Q: The target is an ankyrin repeat-containing protein from lamiids, possibly just one domain of it, and the binder is a 65-residue minibinder.

Target sequence: MDRRLWEAAQKGDVHHLQSLIKEVPFLLSTVSLAGSNETPLHIACSGVHLEFAKEIIHLRPEFARELNQDGFSPLHIASANGDIEIVKELLNVDSNLCLVKGKDRRIPLHYAVIKGRGHVMKELLVASPDSAEEVTARGETCLHLAVKNHQFEAFKLLLDNLKDDLLNKKDIQGNTVLHLAVSTKQYEASC

Starting binder: MKLSKEEIREKLRKIFEYARDTGGEYSDAANISDEDIDEEVEAIMSNDDAEEFFEAYLKAYRRSQ

Computed backbone of the complex, before any changes:
């Protein structure tokens, strides 16, 4: 990635971005050949740069589907950070971004649950109700993730929106949500 | 209709005992002591959302019966 583009994205400097594009009109097009890693949109989401993210989405909406080296799409990052405005801008591109699987087959809702981002969870569930039925590579539902990460408000929100049959779904170790509720303290204490 | 805090504690303890007793041999739940159960119950009861957690776990327990 061009060093100046990287710096603009890190700072969220929209004016610098626009100036660079005037100088190098295909600046964002050349990023795509190396772009299975960090894109300017990933960097903007990590830095919570709403106006920069909006400009990149406008110029290169296809960056919204890219996974970085850590297995995160821009929506994964924004969802984990609880950045509701960036989440809304990404969902306006394509609601199917809610189902993009990253590292460990996690979708953006999984990270919103892990981090307890209730407002983002509501947005994601409205845009893609089927997100609630997705499981991780470990067979974990979002309910498993909520209990495992002590996300009490997230757990309540999910119960209001989920089919009852998800309550008894087992992960790959044979644990239901109820089994994890009992055992979670032991895992955290032993770490 | 409304359960007392002590009734909620008792029901939570029973729910967690059930979860411990029904944990598969690959589950760490089977290694949890009575004291660990009491600690988790009190952690929940000290939470402002204790009643909401109780209702969620009671629902899961009923579905597992």
């Amino acid at each position: 990635m061009d060093r100046r583009l990287w710096e603009a994205a890190q700072k969220g400097d929209v004016h610098h971005l626009q100036s660079l594009i005037k100088e190098v009109p295909f600046l964002l097009s050349t990023v795509s050949l190396a772009g299975s890693n960090e894109t300017p949109l990933h960097i903007a989401c990590s830095g919570v740069h709403l106006e920069f993210a909006k400009e990149i989405i406008h110029l290169r909406p296809e960056f919204a589907r890219e996974l970085n080296q850590d297995g995160f799409s821009p929506l994964h990052i924004a969802s984990a950070n609880g950045d509701i405005e960036i989440v809304k801008e990404l969902l306006n591109v394509d609601s199917n971004l809610c189902l993009v699987k990253g590292k460990d087959r996690r979708i953006p809702l999984h990270y919103a649950v892990i981090k307890g981002r209730g407002h983002v969870m509501k947005e994601l569930l409205v845009a893609s109700p089927d997100s609630a039925e997705e499981v991780t590579a470990r067979g974990e539902t979002c309910l498993h993730l909520a209990v495992k990460n002590h996300q009490f408000e997230a757990f309540k929100l999910l119960l209001d929106n989920l089919k009852d049959d998800l309550l008894n779904k087992k992960d790959i170790q044979g644990n239901t949500v109820l089994h994890l509720a009992v055992s979670t303290k032991q895992y955290e204490a032993s770490c | 209709m409304k359960l007392s805090k002590e009734e909620i504690r008792e029901k939570l303890r029973k729910i967690f005992e059930y979860a411990r007793d029904t944990g598969g041999e690959y589950s760490d739940a089977a290694n949890i002591s009575d004291e660990d159960i009491d600690e988790e119950v009190e952690a929940i009861m000290s939470n402002d959302d204790a009643e909401e957690f109780f209702e969620a776990y009671l629902k899961a327990y009923r579905r597992s019966q």

What is the site like?

A: It lies between the target's F152 and Y187 and is mostly helical, with loop residues at Q173, G174, N175 and K185. Hydrophobic side chains mix with polar and charged ones. All structures and binding outcomes here are predicted, not measured. Each round makes replacements in the baseline, the best design so far, beginning with a starting binder that has no reliable placement on the target.

Q: Round 1 makes E40->D in the binder's second helix and N47->H in the following loop. What happens?

A: Computed binding goes down. One replacement shortens an acid and the other swaps an amide for a ring, but neither design is placed reliably, so contacts cannot explain the drop.

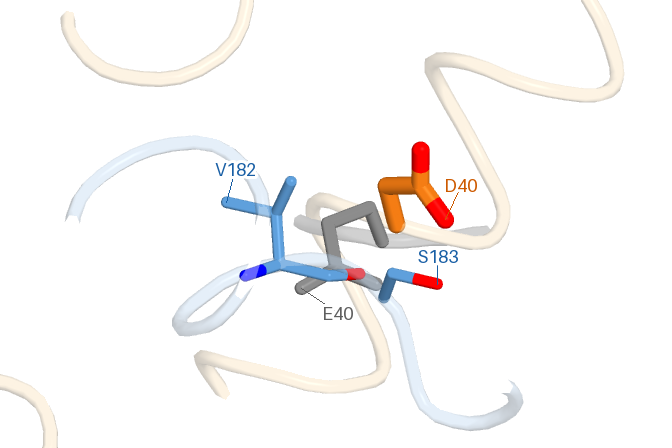
E40->D near target V182 and S183, with the old binder laid onto the new pose, the old side chain gray, the new one orange and target residues blue. Only one of the repeated predictions is pictured each time, with dashes for its possible hydrogen bonds; the text follows the consensus of the predictions, so the two can differ.

Q: Round 2 tries F53->L and A56->L in the third helix. How does it fare?

A: Predicted affinity is about the same. The binder trades a ring for a smaller hydrophobic group and enlarges a nearby one, and its position stays uncertain.

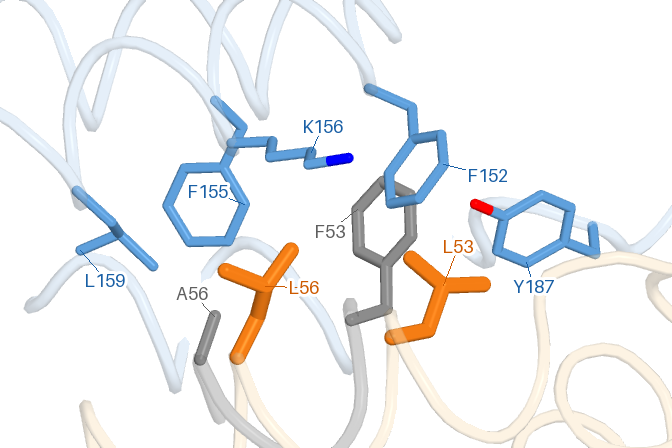
F53->L and A56->L with target F152, F155, K156, L159 and Y187.

Q: What about round 3, with Y26->F in the first loop and S64->G near the end of the third helix?

A: It is predicted to bind worse. Both replacements remove a hydroxyl, and glycine tends to loosen helices, but there is no dependable pose to interpret.

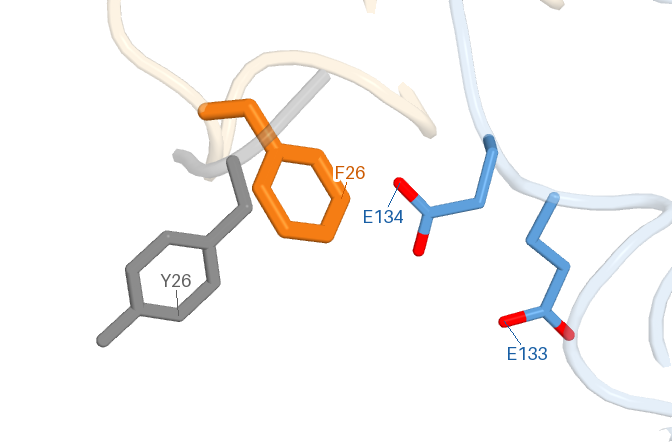
Y26->F near target E133 and E134, with the old binder laid onto the new pose.

Q: Round 4 makes N31->K in the first loop. What is the result?

A: Computed binding holds roughly level. The added positive charge leaves the binder's placement unresolved.

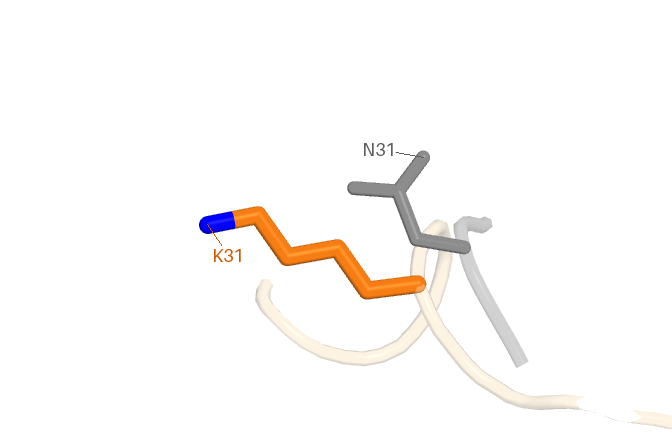
N31->K, with no target residue close enough to draw.

Q: Round 5 pairs Y18->T with A19->Y in the first helix. What follows?

A: Predicted affinity is lower. In effect, a bulky ring moves one position along the helix. The pose is still too uncertain to say why that fares poorly.

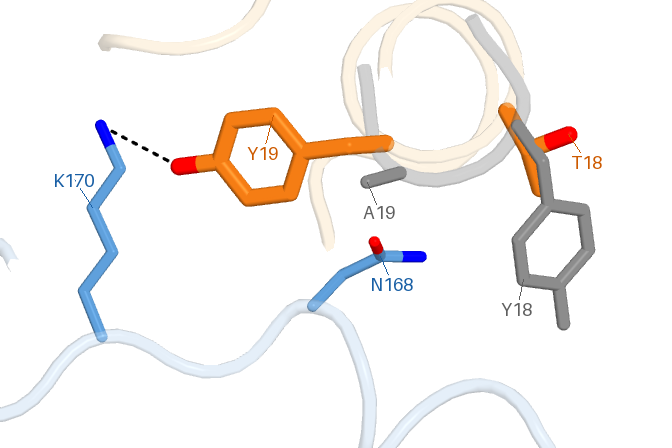
Y18->T and A19->Y near target N168 and K170, with the old binder laid onto the new pose.

Q: And round 6, with E39->P and E40->Y in the second helix?

A: Computed binding goes down. The binder loses negative charge and gains a proline that could disrupt the helix, though no trustworthy contacts support either explanation. The starting design remains the baseline.

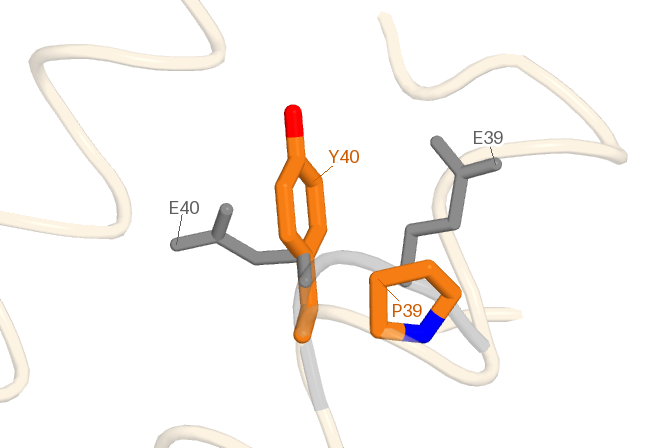
E39->P and E40->Y, with the old binder laid onto the new pose and no target residue close enough to draw.

Q: Round 7 combines F16->Y in the first helix with E40->D. What happens?

A: The design is predicted to bind far better, and both replacements enter the baseline. There is now a credible pose. The binder's Y16 rests against the target's V182, while its D40 forms a salt bridge with the target's K185 and both touches and hydrogen-bonds to Y187. A short acid seems to suit this spot, where a positive charge lies near a tyrosine. Yet E40->D was also part of round 1's predicted decline, so context matters, and neither replacement gets the credit alone.

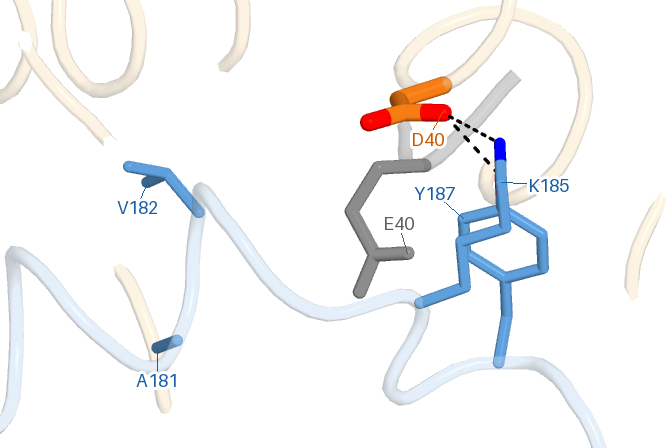
E40->D with target A181, V182, K185 and Y187.

Q: Round 8 makes A43->T in the second helix. How does that go?

A: Predicted affinity is much lower. Alanine and threonine both lie against the target's Y187, and the binder's E52 even gains contact with the target's F152, so the contacts do not explain it. Threonine's branched side chain may fit poorly here or weaken the helix.

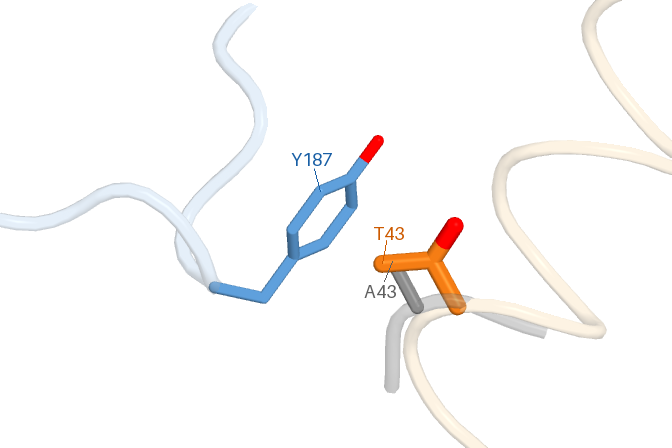
A43->T with target Y187.

Q: Round 9 tries Y26->F with I44->R, in the second helix. What is the outcome?

A: Computed binding goes down sharply, and the pose becomes unreliable. In the baseline, the binder's Y26 only grazes the target's Q173, while its I44 sits against Y187. Putting a long, charged arginine at that hydrophobic contact is a plausible cause, but Y26->F could contribute too.

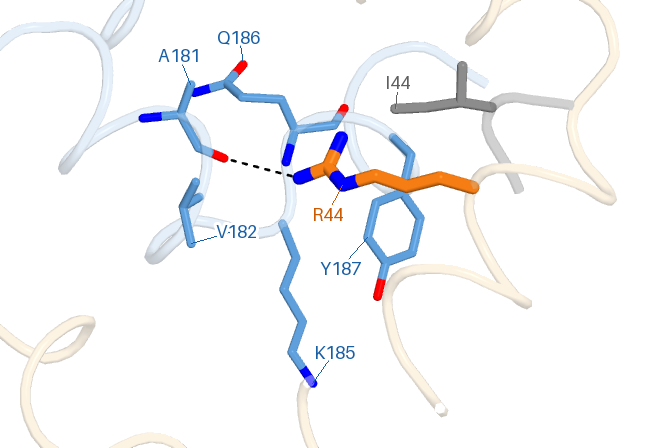
I44->R with target A181, V182, K185, Q186 and Y187.

Q: What does S64->V do in round 10?

A: The binder is predicted to bind far worse and loses its settled placement. Its serine only brushes the target's N168 and L178, which hardly accounts for so large an effect. Perhaps this helix end favors a small polar residue over a branched hydrophobic one.

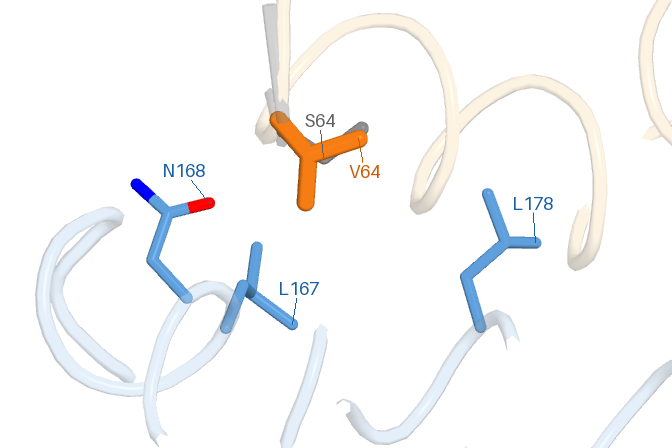
S64->V with target L167, N168 and L178.

Q: Round 11 combines N47->H with A60->I in the third helix. What comes of it?

A: Computed binding goes up, and both are carried forward. The binder's A60 scarcely reaches the target's F155, L159, L167 and L178, whereas I60 nestles against F155, V177 and L178, apparently filling hydrophobic space. Its H47 keeps asparagine's hydrogen bond to the backbone of the target's Y187 and also leans against that residue. Nearby, the binder's K59 takes over from R63 in hydrogen-bonding to the backbone of the target's L159. Either replacement could drive the gain.

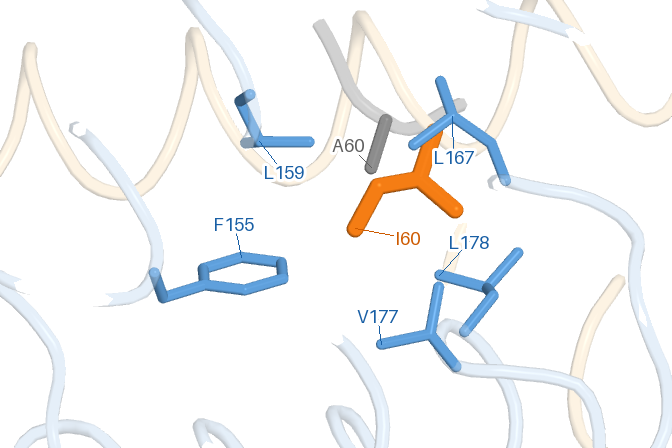
A60->I with target F155, L159, L167, V177 and L178.

Q: Round 12 makes D40->F, along with R63->V in the third helix. What happens?

A: Predicted affinity is far lower. The binder's F40 still touches the target's Y187, but it cannot make aspartate's hydrogen bond there or its salt bridge with K185. Likewise, V63 stays against the target's D164 and L167 but lacks arginine's salt bridge with D164, and a backbone hydrogen bond to N168 goes too. The binder's D36 picks up K185, while its H47 loses the bond to Y187's backbone. Hydrophobic contact seems a poor substitute for these polar links, though the two replacements cannot be separated.

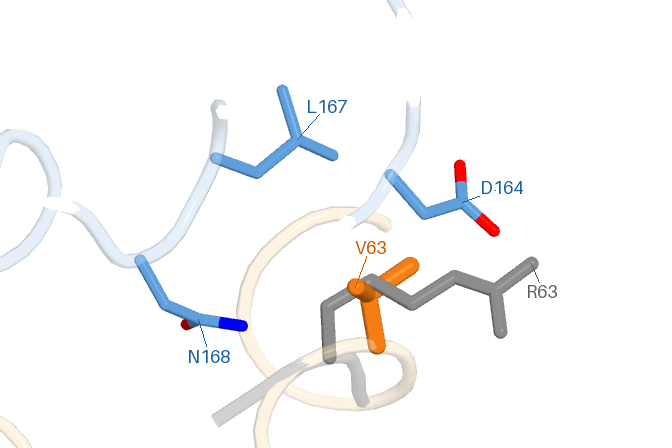
R63->V with target D164, L167 and N168.

Q: Round 13 makes G24->P in the first loop. How does it fare?

A: It is predicted to bind better and becomes the baseline. Glycine has no lasting contact, while the proline ring lies against the target's G174, N175 and H179. The binder's I32 also gains contact with the target's V182, and its I60 with L167, although its S27 loses a hydrogen bond to N175. Proline probably helps by adding contact surface, and it may stiffen the loop as well.

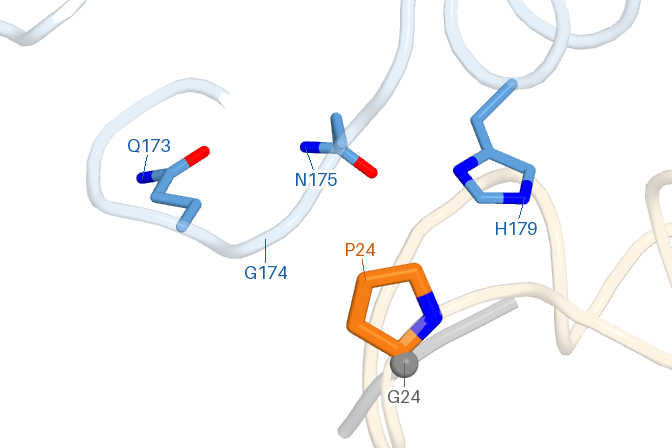
G24->P with target Q173, G174, N175 and H179.

Q: Round 14 makes D40->E. What is the result?

A: Computed binding goes down. In this baseline, the binder's D40 touches and hydrogen-bonds to the target's Y187, though the K185 salt bridge is no longer seen. Glutamate bonds to the backbone of the target's Q186 instead. The binder's A43 also loses contact with Y187, and its H47 loses the backbone bond there, despite a new hydrogen bond from its D49 to Y187. Since the charge is unchanged, this lone replacement suggests that side-chain length matters.

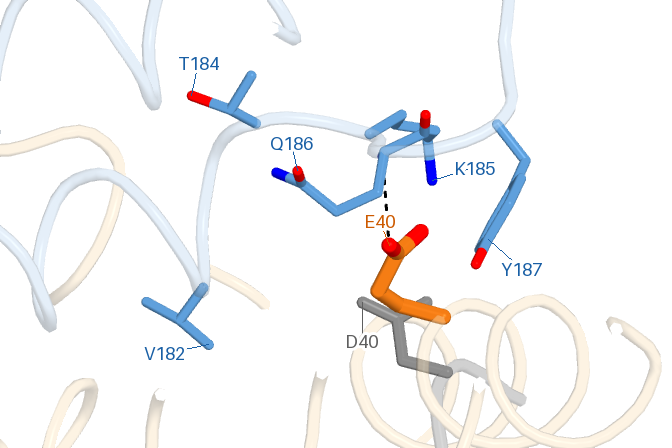
D40->E with target V182, T184, K185, Q186 and Y187.

Q: Round 15 pairs Y16->L with D40->Y. What follows?

A: Predicted affinity is much lower. The binder's L16 still meets the target's V182. Its Y40 touches the target's A181 and Y187 and bonds to A181's backbone, but aspartate's hydrogen bond to Y187 is gone, and the binder's H47 no longer rests on that residue. This fits a preference for a short acid at position 40, although losing the ring at position 16 may also count.

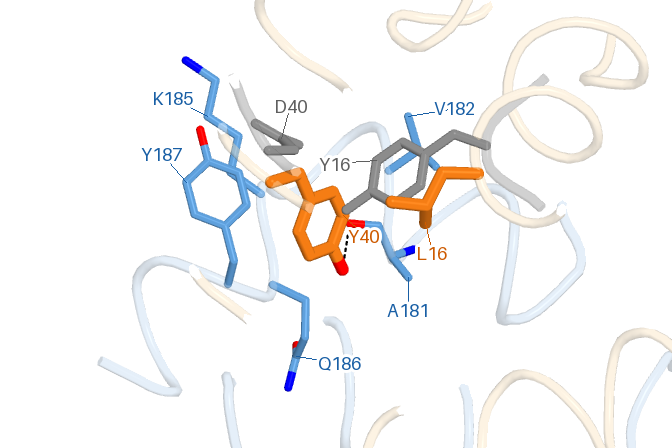
Y16->L and D40->Y with target A181, V182, K185, Q186 and Y187.

Q: Which design comes out best overall?

A: The one from round 13, carrying F16->Y, G24->P, E40->D, N47->H and A60->I. It is predicted to bind far better than the start, with a confidently modelled interface.

Final binder: MKLSKEEIREKLRKIYEYARDTGPEYSDAANISDEDIDEDVEAIMSHDDAEEFFEAYLKIYRRSQ

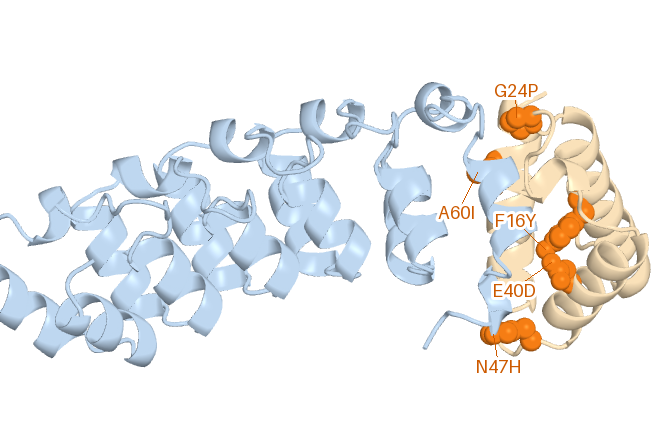
The whole final complex, with the target pale blue, the binder pale orange and side chains that differ from the start as orange spheres.

Q: What does this target want from a binder?

A: The predictions favor a close fit around the target's Y187, supplied by a short acid at binder position 40, alanine at 43, isoleucine at 44 and histidine at 47. They also favor hydrophobic cover along the target's helices. The binder's I60 meets F155, L167, V177 and L178, its F53 and A56 meet F152, and its Y16, Y18 and A19 cover V182 and L178 between them. Proline at binder position 24 suits the target's surface at G174, N175 and H179.

Polar links complete the modelled interface, with the binder's R63 paired with the target's D164, E52 with K156, T22 with H179 and Y57 with the backbone of A181. Of the replacements kept, only P24 and D40 are supported by rounds that change nothing else.

The predictions argue against glutamate at binder position 40, threonine at 43 and valine at 64. Less certainly, because they come in pairs, they also argue against aromatic rings at 40, arginine at 44, valine at 63 and leucine at 16.